# A nanobody against the helical face of C repressor

The nanobody covers a patch of C repressor formed by helices and their adjoining loops, where charged side chains lie beside nonpolar ones and exposed backbone.

Target: MLTTRCAPDTSLRFMSDGVTSIHKGRQPKRPHYVREWAEQRGMRAVDLAIELDVDKSVVSRWFSGSTPSEESQAKLAAFFGCEPESLFRHPDDDWLAKFFKDRERDEVERIKSTLETAFPRKAVGQTGS

Starting nanobody: QVQLVESGGGLVQAGGSLTLSCVASGRISGIIYTGWFRQAPGKEREFVAAISRVSKRTNYADSVKGRFTISRDDAKNTVYLQMNSLKPEETAVYYCAAAVRYGDVETEESYDYWGQGTQVTVSS

Predicted structure:
Amino acid sequence: MLTTRCAPDTSLRFMSDGVTSIHKGRQPKRPHYVREWAEQRGMRAVDLAIELDVDKSVVSRWFSGSTPSEESQAKLAAFFGCEPESLFRHPDDDWLAKFFKDRERDEVERIKSTLETAFPRKAVGQTGS
Amino acid sequence: QVQLVESGGGLVQAGGSLTLSCVASGRISGIIYTGWFRQAPGKEREFVAAISRVSKRTNYADSVKGRFTISRDDAKNTVYLQMNSLKPEETAVYYCAAAVRYGDVETEESYDYWGQGTQVTVSS
């Protein structure tokens, strides 16, 4: 059992910027998620450096928290098939944010209701599924 | 999911040329690299060539270097294999494959999606 402190601006009920997070540990130790985008594809820093034709030390600094330049953000986004702003969301959360973007509030509520009916949460001690 | 469809196979005389095409559809933005493999009757499937979707870096089996060229048309989501100076021993079913997770480009296990294959027959 884990007690989670959740920032108010990440609530599914109040999506002021159209972004919602479903990722455990939603607060990264870095200002971006380039490491997580790479890890989702099984890439280490050296692998990503090769594919982007940049020095490995540059990628290692990104993975450690350095923010890529605007030019590097464009390269990364092109490589991952996303937008530069997507690099600042976890990959799992990016899909969700895009899915809800520009939807009317009543449609969002219908989607939430449908998901809760189809995937109800289990009580304490559940093994998930 | 990614779907791959090969075309361009056929019969060609030794020394001749042929171009294979592989069209990708579906969630193609996830593709890191696309490769060609071939399987001759009674033999294991072997690596031929690969191209990275974004960087366009290419890799070739030693046996085809200088004769085969892999390329990509991003607008059509199509990867081409231009095969020149074909030899009878290159008769095989040629398969297109795509990887959405990083791995060794020459190892078939690193590829997540596969086409049905196209027959290439090189007559002597």

All structures and binding outcomes here are computed, and none has been checked by experiment. Numbering runs sequentially along each chain, not by an antibody scheme. Edits fall in the nanobody's binding loops, CDR1 to CDR3. Each variant is made from and compared with the current lead, initially the starting nanobody.

## Around the target's Asp47 and Glu51

Does a variant with tyrosine in place of Arg53 and lysine in place of Tyr102 outperform the current lead? In CDR2, Arg53 hydrogen-bonds to the target's Phe79 backbone. In CDR3, Tyr102 pairs backbones with the target's Arg41 and rests against its Met43, Asp47 and Glu51.

Prediction: No, they perform alike, and the lead stays. Lys102 keeps the backbone bond and forms a salt bridge with target Asp47, while Tyr53 finds no lasting partner. The nanobody shifts, and new CDR1 bonds may offset contacts lost elsewhere.

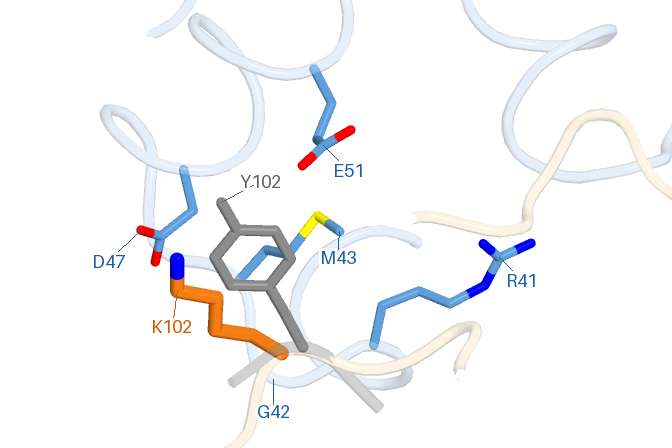
Lysine in place of Tyr102 near target Arg41 and Asp47, with the old side chain gray, the new orange and the target's residues blue. Dashes in these pictures mark polar contacts in a single prediction; the description keeps to bonds found in a majority of the models.

Claim: arginine in place of Gly30 and aspartate in place of Tyr102 make a better binder. Gly30, in CDR1, grazes target Arg41, while Tyr102 lies against target Asp47 and Glu51. Agree or disagree?

Prediction: Disagree; it binds worse in the model. No reliable placement emerges, possibly because those acidic residues repel aspartate.

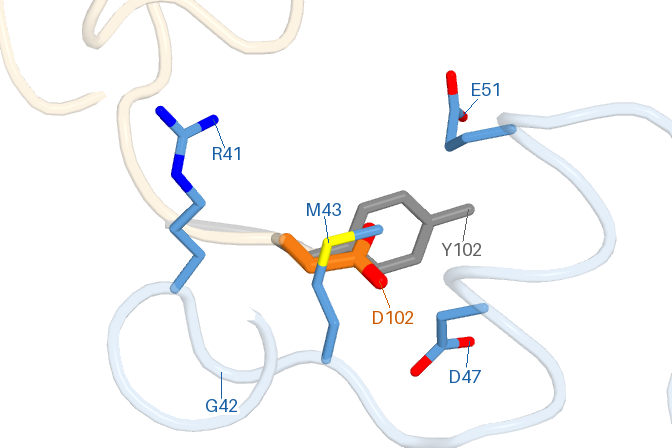
Aspartate in place of Tyr102, overlaid on the earlier pose near target Asp47 and Glu51.

With serine in place of Arg53 and asparagine in place of Arg57, would binding suffer? These CDR2 arginines meet the target's Phe79 backbone and Ile50, respectively.

Prediction: Yes, binding is expected to suffer. The nanobody's position becomes uncertain; the shorter side chains may not reach their partners.

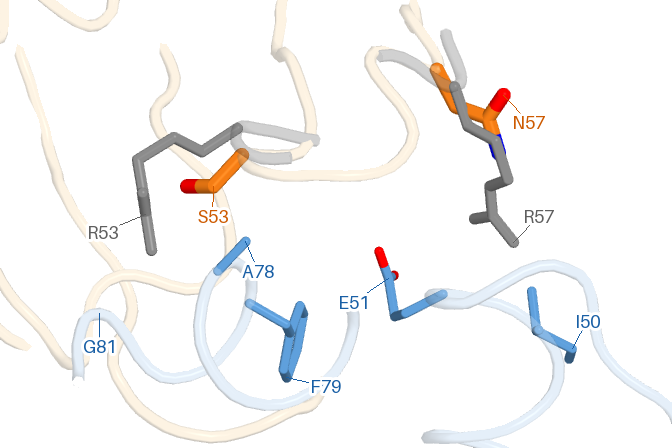
Serine in place of Arg53 and asparagine in place of Arg57, near target Ile50 and Phe79.

Are aspartate in place of Ser29 and glycine in place of Ser55 likely to make the nanobody stickier? Ser29 skims the target around Gly81, and Ser55 hydrogen-bonds to target Glu51.

Prediction: No, likely less sticky. The complex has no dependable arrangement, perhaps because glycine lacks the hydroxyl that suits a carboxylate.

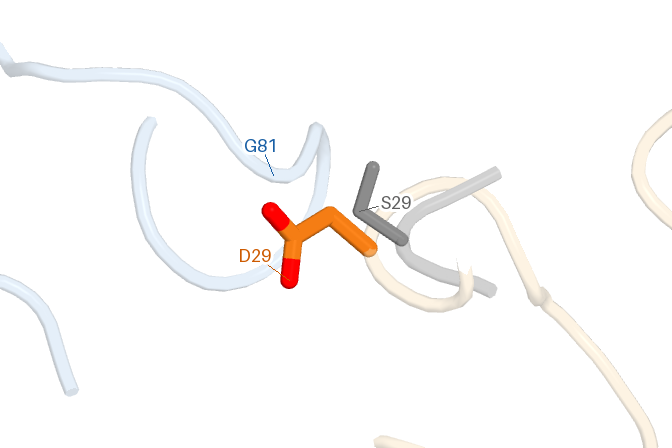
Aspartate in place of Ser29, near target Gly81.

Does a variant with proline in place of Gly30 and histidine in place of Tyr102 outperform the current lead? Gly30 brushes target Arg41, and Tyr102 spans target Met43, Asp47 and Glu51.

Prediction: No, they perform alike, so neither edit is kept. Pro30's backbone bonds to target Arg41. His102 keeps the backbone pairing and trades contact with target Glu51 for a hydrogen bond to Asp47, plausibly an even exchange.

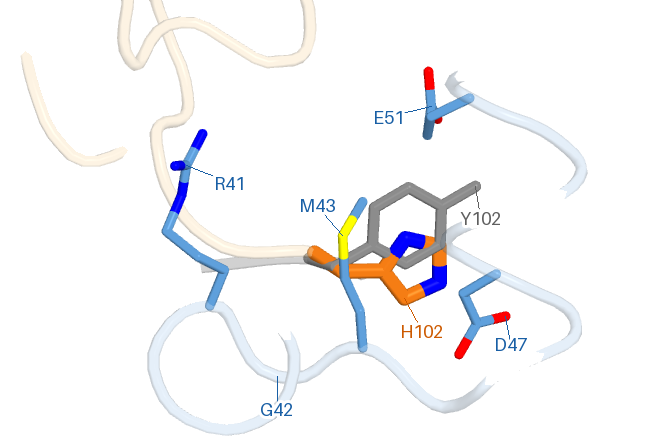
Histidine in place of Tyr102, near target Met43 and Asp47.

Claim: valine in place of Arg57 and histidine in place of Tyr102 improve binding. The old residues lean on target Ile50 and the Met43 patch, respectively. Agree or disagree?

Prediction: Disagree; modelled binding is worse, with no convincing fit. Histidine is tolerated in the previous variant, so suspicion falls on replacing Arg57.

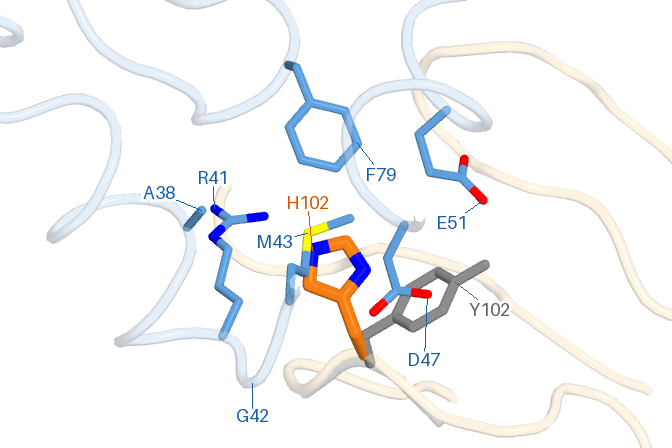
Histidine in place of Tyr102, overlaid on the earlier pose near target Arg41, Met43 and Asp47.

## The target's Arg41, Gly81 and neighbouring helices

With asparagine in place of Ser29 and isoleucine in place of Gly30, would binding suffer? Both old residues graze target Arg41, and Ser29 also skims its Phe79, Phe80 and Gly81.

Prediction: No, computed binding improves, and this variant becomes the current lead. Asn29 settles against target Gly81, bonding backbone to backbone, and Ile30's backbone bonds to target Arg41. Together the edits may shape CDR1 so that its main chain meets the target.

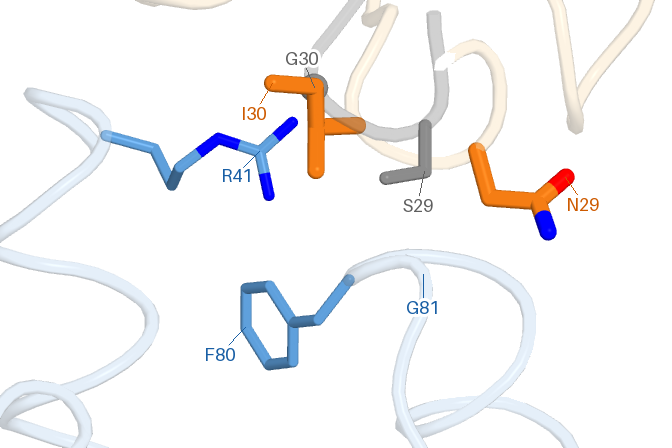
Asparagine in place of Ser29 and isoleucine in place of Gly30, near target Arg41 and Gly81.

Are valine in place of Arg57 and glutamate in place of Tyr102 likely to make the nanobody stickier? Arg57 touches target Ile50, and Tyr102 covers target Met43, Asp47 and Glu51.

Prediction: No, likely far less sticky. No clear binding arrangement appears; lost packing and repulsion between acids could both contribute.

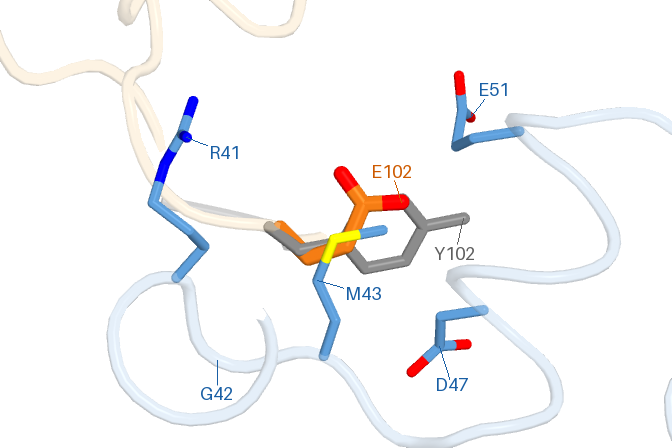
Glutamate in place of Tyr102, overlaid on the earlier pose near target Asp47 and Glu51.

Does a variant with valine in place of Ile31 and threonine in place of Ile32 outperform the current lead? In CDR1, Ile31 hardly reaches target Arg41, whereas Ile32 nestles against target Arg41 and Phe79.

Prediction: No, it underperforms badly. Val31 has no persistent contact, Thr32 hydrogen-bonds to target Arg41, and the nanobody's Arg101 gains contacts with target Gln40 and Arg41. These apparently cannot replace Ile32's nonpolar packing.

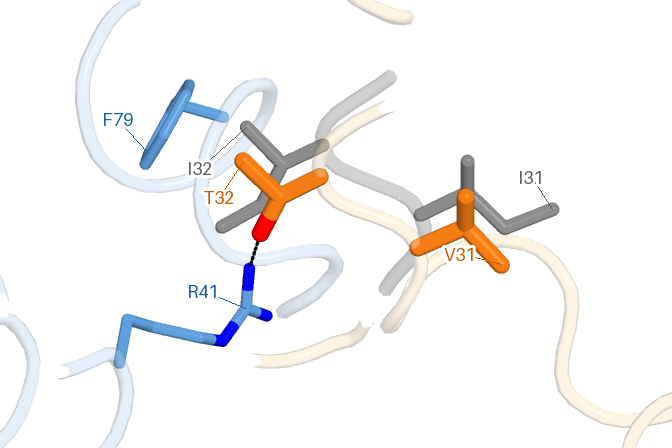
Valine in place of Ile31 and threonine in place of Ile32, near target Arg41 and Phe79.

Claim: valine in place of Ile30 and aspartate in place of Ser52 make a better binder. Ile30's backbone bonds to target Arg41, and in this lead CDR2's Ser52 only brushes target Glu51. Agree or disagree?

Prediction: Disagree; it is expected to bind far worse and cannot be placed reliably. An acid beside target Glu51 is a plausible cause, though the valine may also matter.

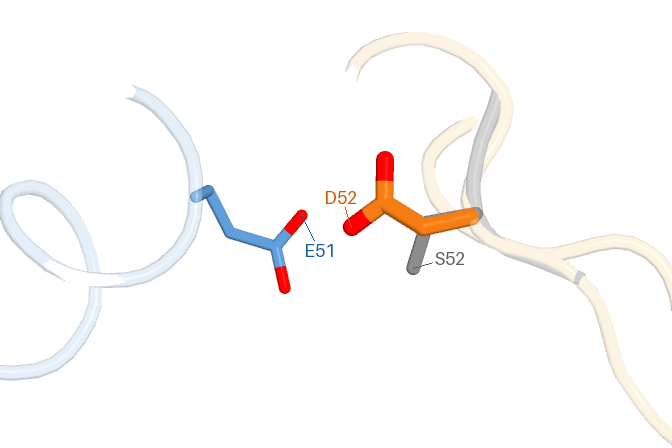
Aspartate in place of Ser52, overlaid on the earlier pose near target Glu51.

With alanine in place of Ile32 and serine in place of Arg53, would binding suffer? Ile32 presses on target Arg41 and Phe79, and Arg53 now bonds to the backbone of target Ala78 and Phe79.

Prediction: Yes, modelled binding suffers greatly. No settled complex results, probably because both edits withdraw support from target Phe79.

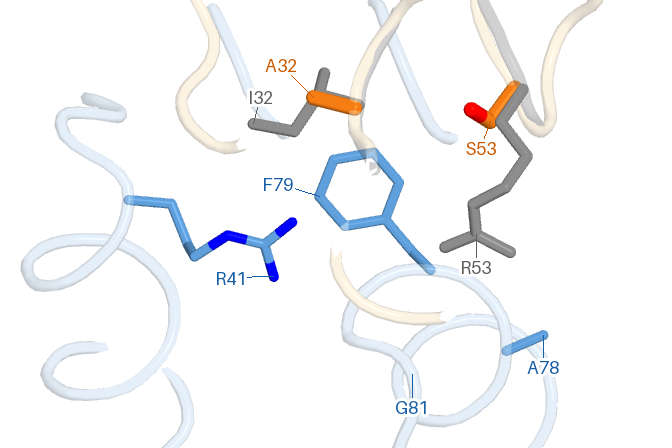
Alanine in place of Ile32 and serine in place of Arg53, overlaid on the earlier pose near target Arg41 and Phe79.

## Around the target's Arg41, Met43 and Phe79

Are tryptophan in place of Ile31 and tyrosine in place of Arg101 likely to make the nanobody stickier? Both old residues, in CDR1 and CDR3, make only glancing contact with target Arg41.

Prediction: No, likely unchanged, and the lead stays. Tyr101 rests on target Arg41 while Trp31 remains peripheral. At target Glu51, the nanobody gains Ile32 packing but loses Ser55's hydrogen bond, so the changes may cancel.

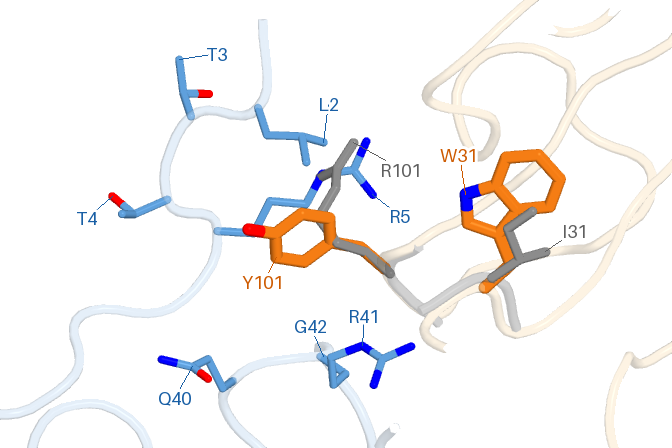
Tryptophan in place of Ile31 and tyrosine in place of Arg101 near target Gln40 and Arg41, with the old binder overlaid on the new pose.

Does a variant with isoleucine in place of both Val54 and Arg101 outperform the current lead? Val54, in CDR2, sits against target Phe79, and Arg101 grazes target Arg41.

Prediction: Yes, it outperforms and becomes the current lead. Ile54 reaches target Ala78 as well as Phe79, and Ile101 lies against target Arg41. Added nonpolar contact seems to outweigh losing the nanobody's Ser55 hydrogen bond and Asn29 packing.

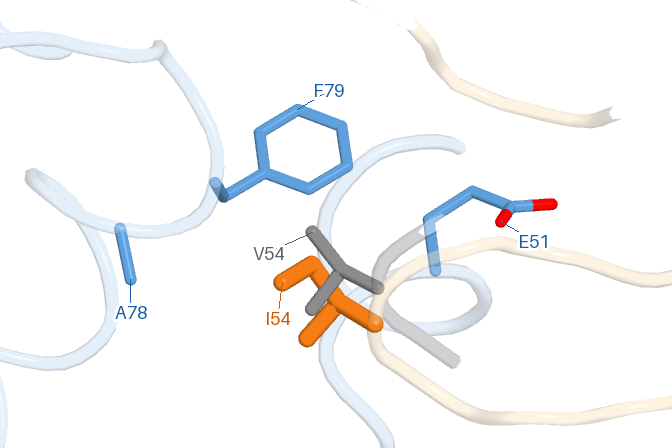
Isoleucine in place of Val54, near target Ala78 and Phe79.

Claim: asparagine in place of Arg57 and phenylalanine in place of Ile101 improve binding. The old residues rest on target Ile50 and Arg41, respectively. Agree or disagree?

Prediction: Disagree; computed binding is far worse, with no trustworthy placement. Tyrosine is tolerated at 101 in an earlier variant, making the loss of Arg57 the likelier cause.

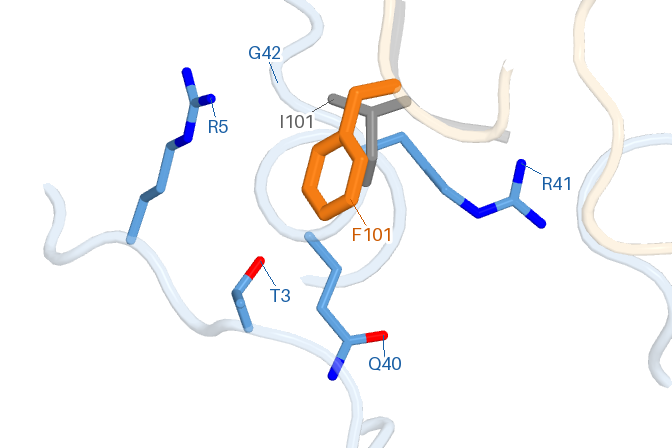
Phenylalanine in place of Ile101, near target Gln40 and Arg41.

With alanine in place of Ser52 and arginine in place of Ile101, would binding suffer? In this lead Ser52 hydrogen-bonds to target Glu51, and Ile101 contacts target Arg41.

Prediction: Yes, binding is expected to suffer. Ala52 scarcely meets target Glu51, Arg101 bonds to the target's Gln40 backbone, and the nanobody's Arg57 leaves target Ile50. A new bond from its Tyr33 to target Glu51 apparently fails to compensate.

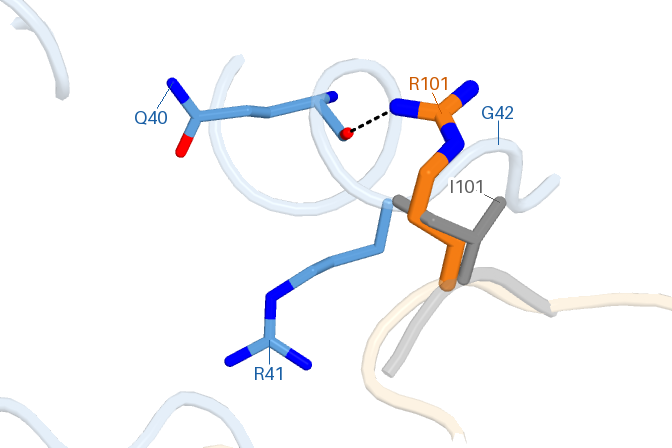
Arginine in place of Ile101, near target Gln40 and Arg41.

Are threonine in place of Ile28 and methionine in place of Tyr102 likely to make the nanobody stickier? Ile28, in CDR1, has no stable target contact; Tyr102 meets target Arg41, Met43, Asp47 and Glu51.

Prediction: Yes, likely stickier, and both edits are kept. Thr28 likewise lacks a partner, and Met102 retains those contacts except target Glu51. The nanobody regains its Asn29 packing and Ser55 bond, while its Ile32 leaves target Glu51. Flexible methionine may let the loops settle, though Thr28 could act indirectly.

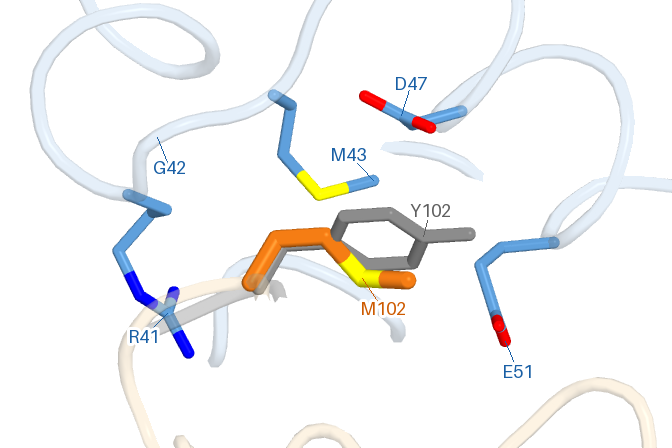
Methionine in place of Tyr102, near target Arg41, Met43 and Asp47.

## The whole interface

This last variant is the best overall, predicted to bind far better than the start, with moderate confidence in its interface.

Final nanobody: QVQLVESGGGLVQAGGSLTLSCVASGRTNIIIYTGWFRQAPGKEREFVAAISRISKRTNYADSVKGRFTISRDDAKNTVYLQMNSLKPEETAVYYCAAAVIMGDVETEESYDYWGQGTQVTVSS

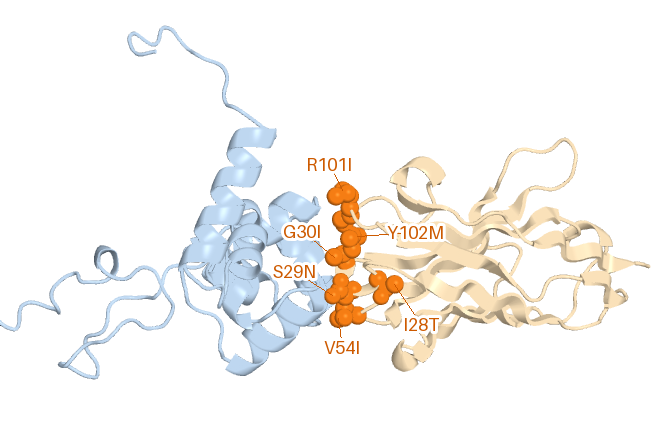
The final complex, with the target pale blue, the nanobody pale orange and side chains that differ from the start as orange spheres.

What does this target want from a binder? Because the edits come in pairs, preferences at single positions are inferences.

The predictions favor backbone hydrogen bonds to target Arg41 from nanobody positions 30, 100 and 102, with Asn29 against target Gly81. They favor sizeable nonpolar side chains nearby: Ile32 on target Arg41 and Phe79, Ile54 on target Ala78 and Phe79, Ile101 on target Arg41, and Met102 on target Met43 and Asp47. In CDR2, they favor small hydroxyl donors at 52 and 55 for target Glu51, and long arginines at 53 and 57 to reach the target's Phe79 backbone and Ile50.

They disfavor variants that shrink Ile32, put serine at 53, shorten Arg57 or add acidic residues, particularly at 52 and 102, which face the target's own acids.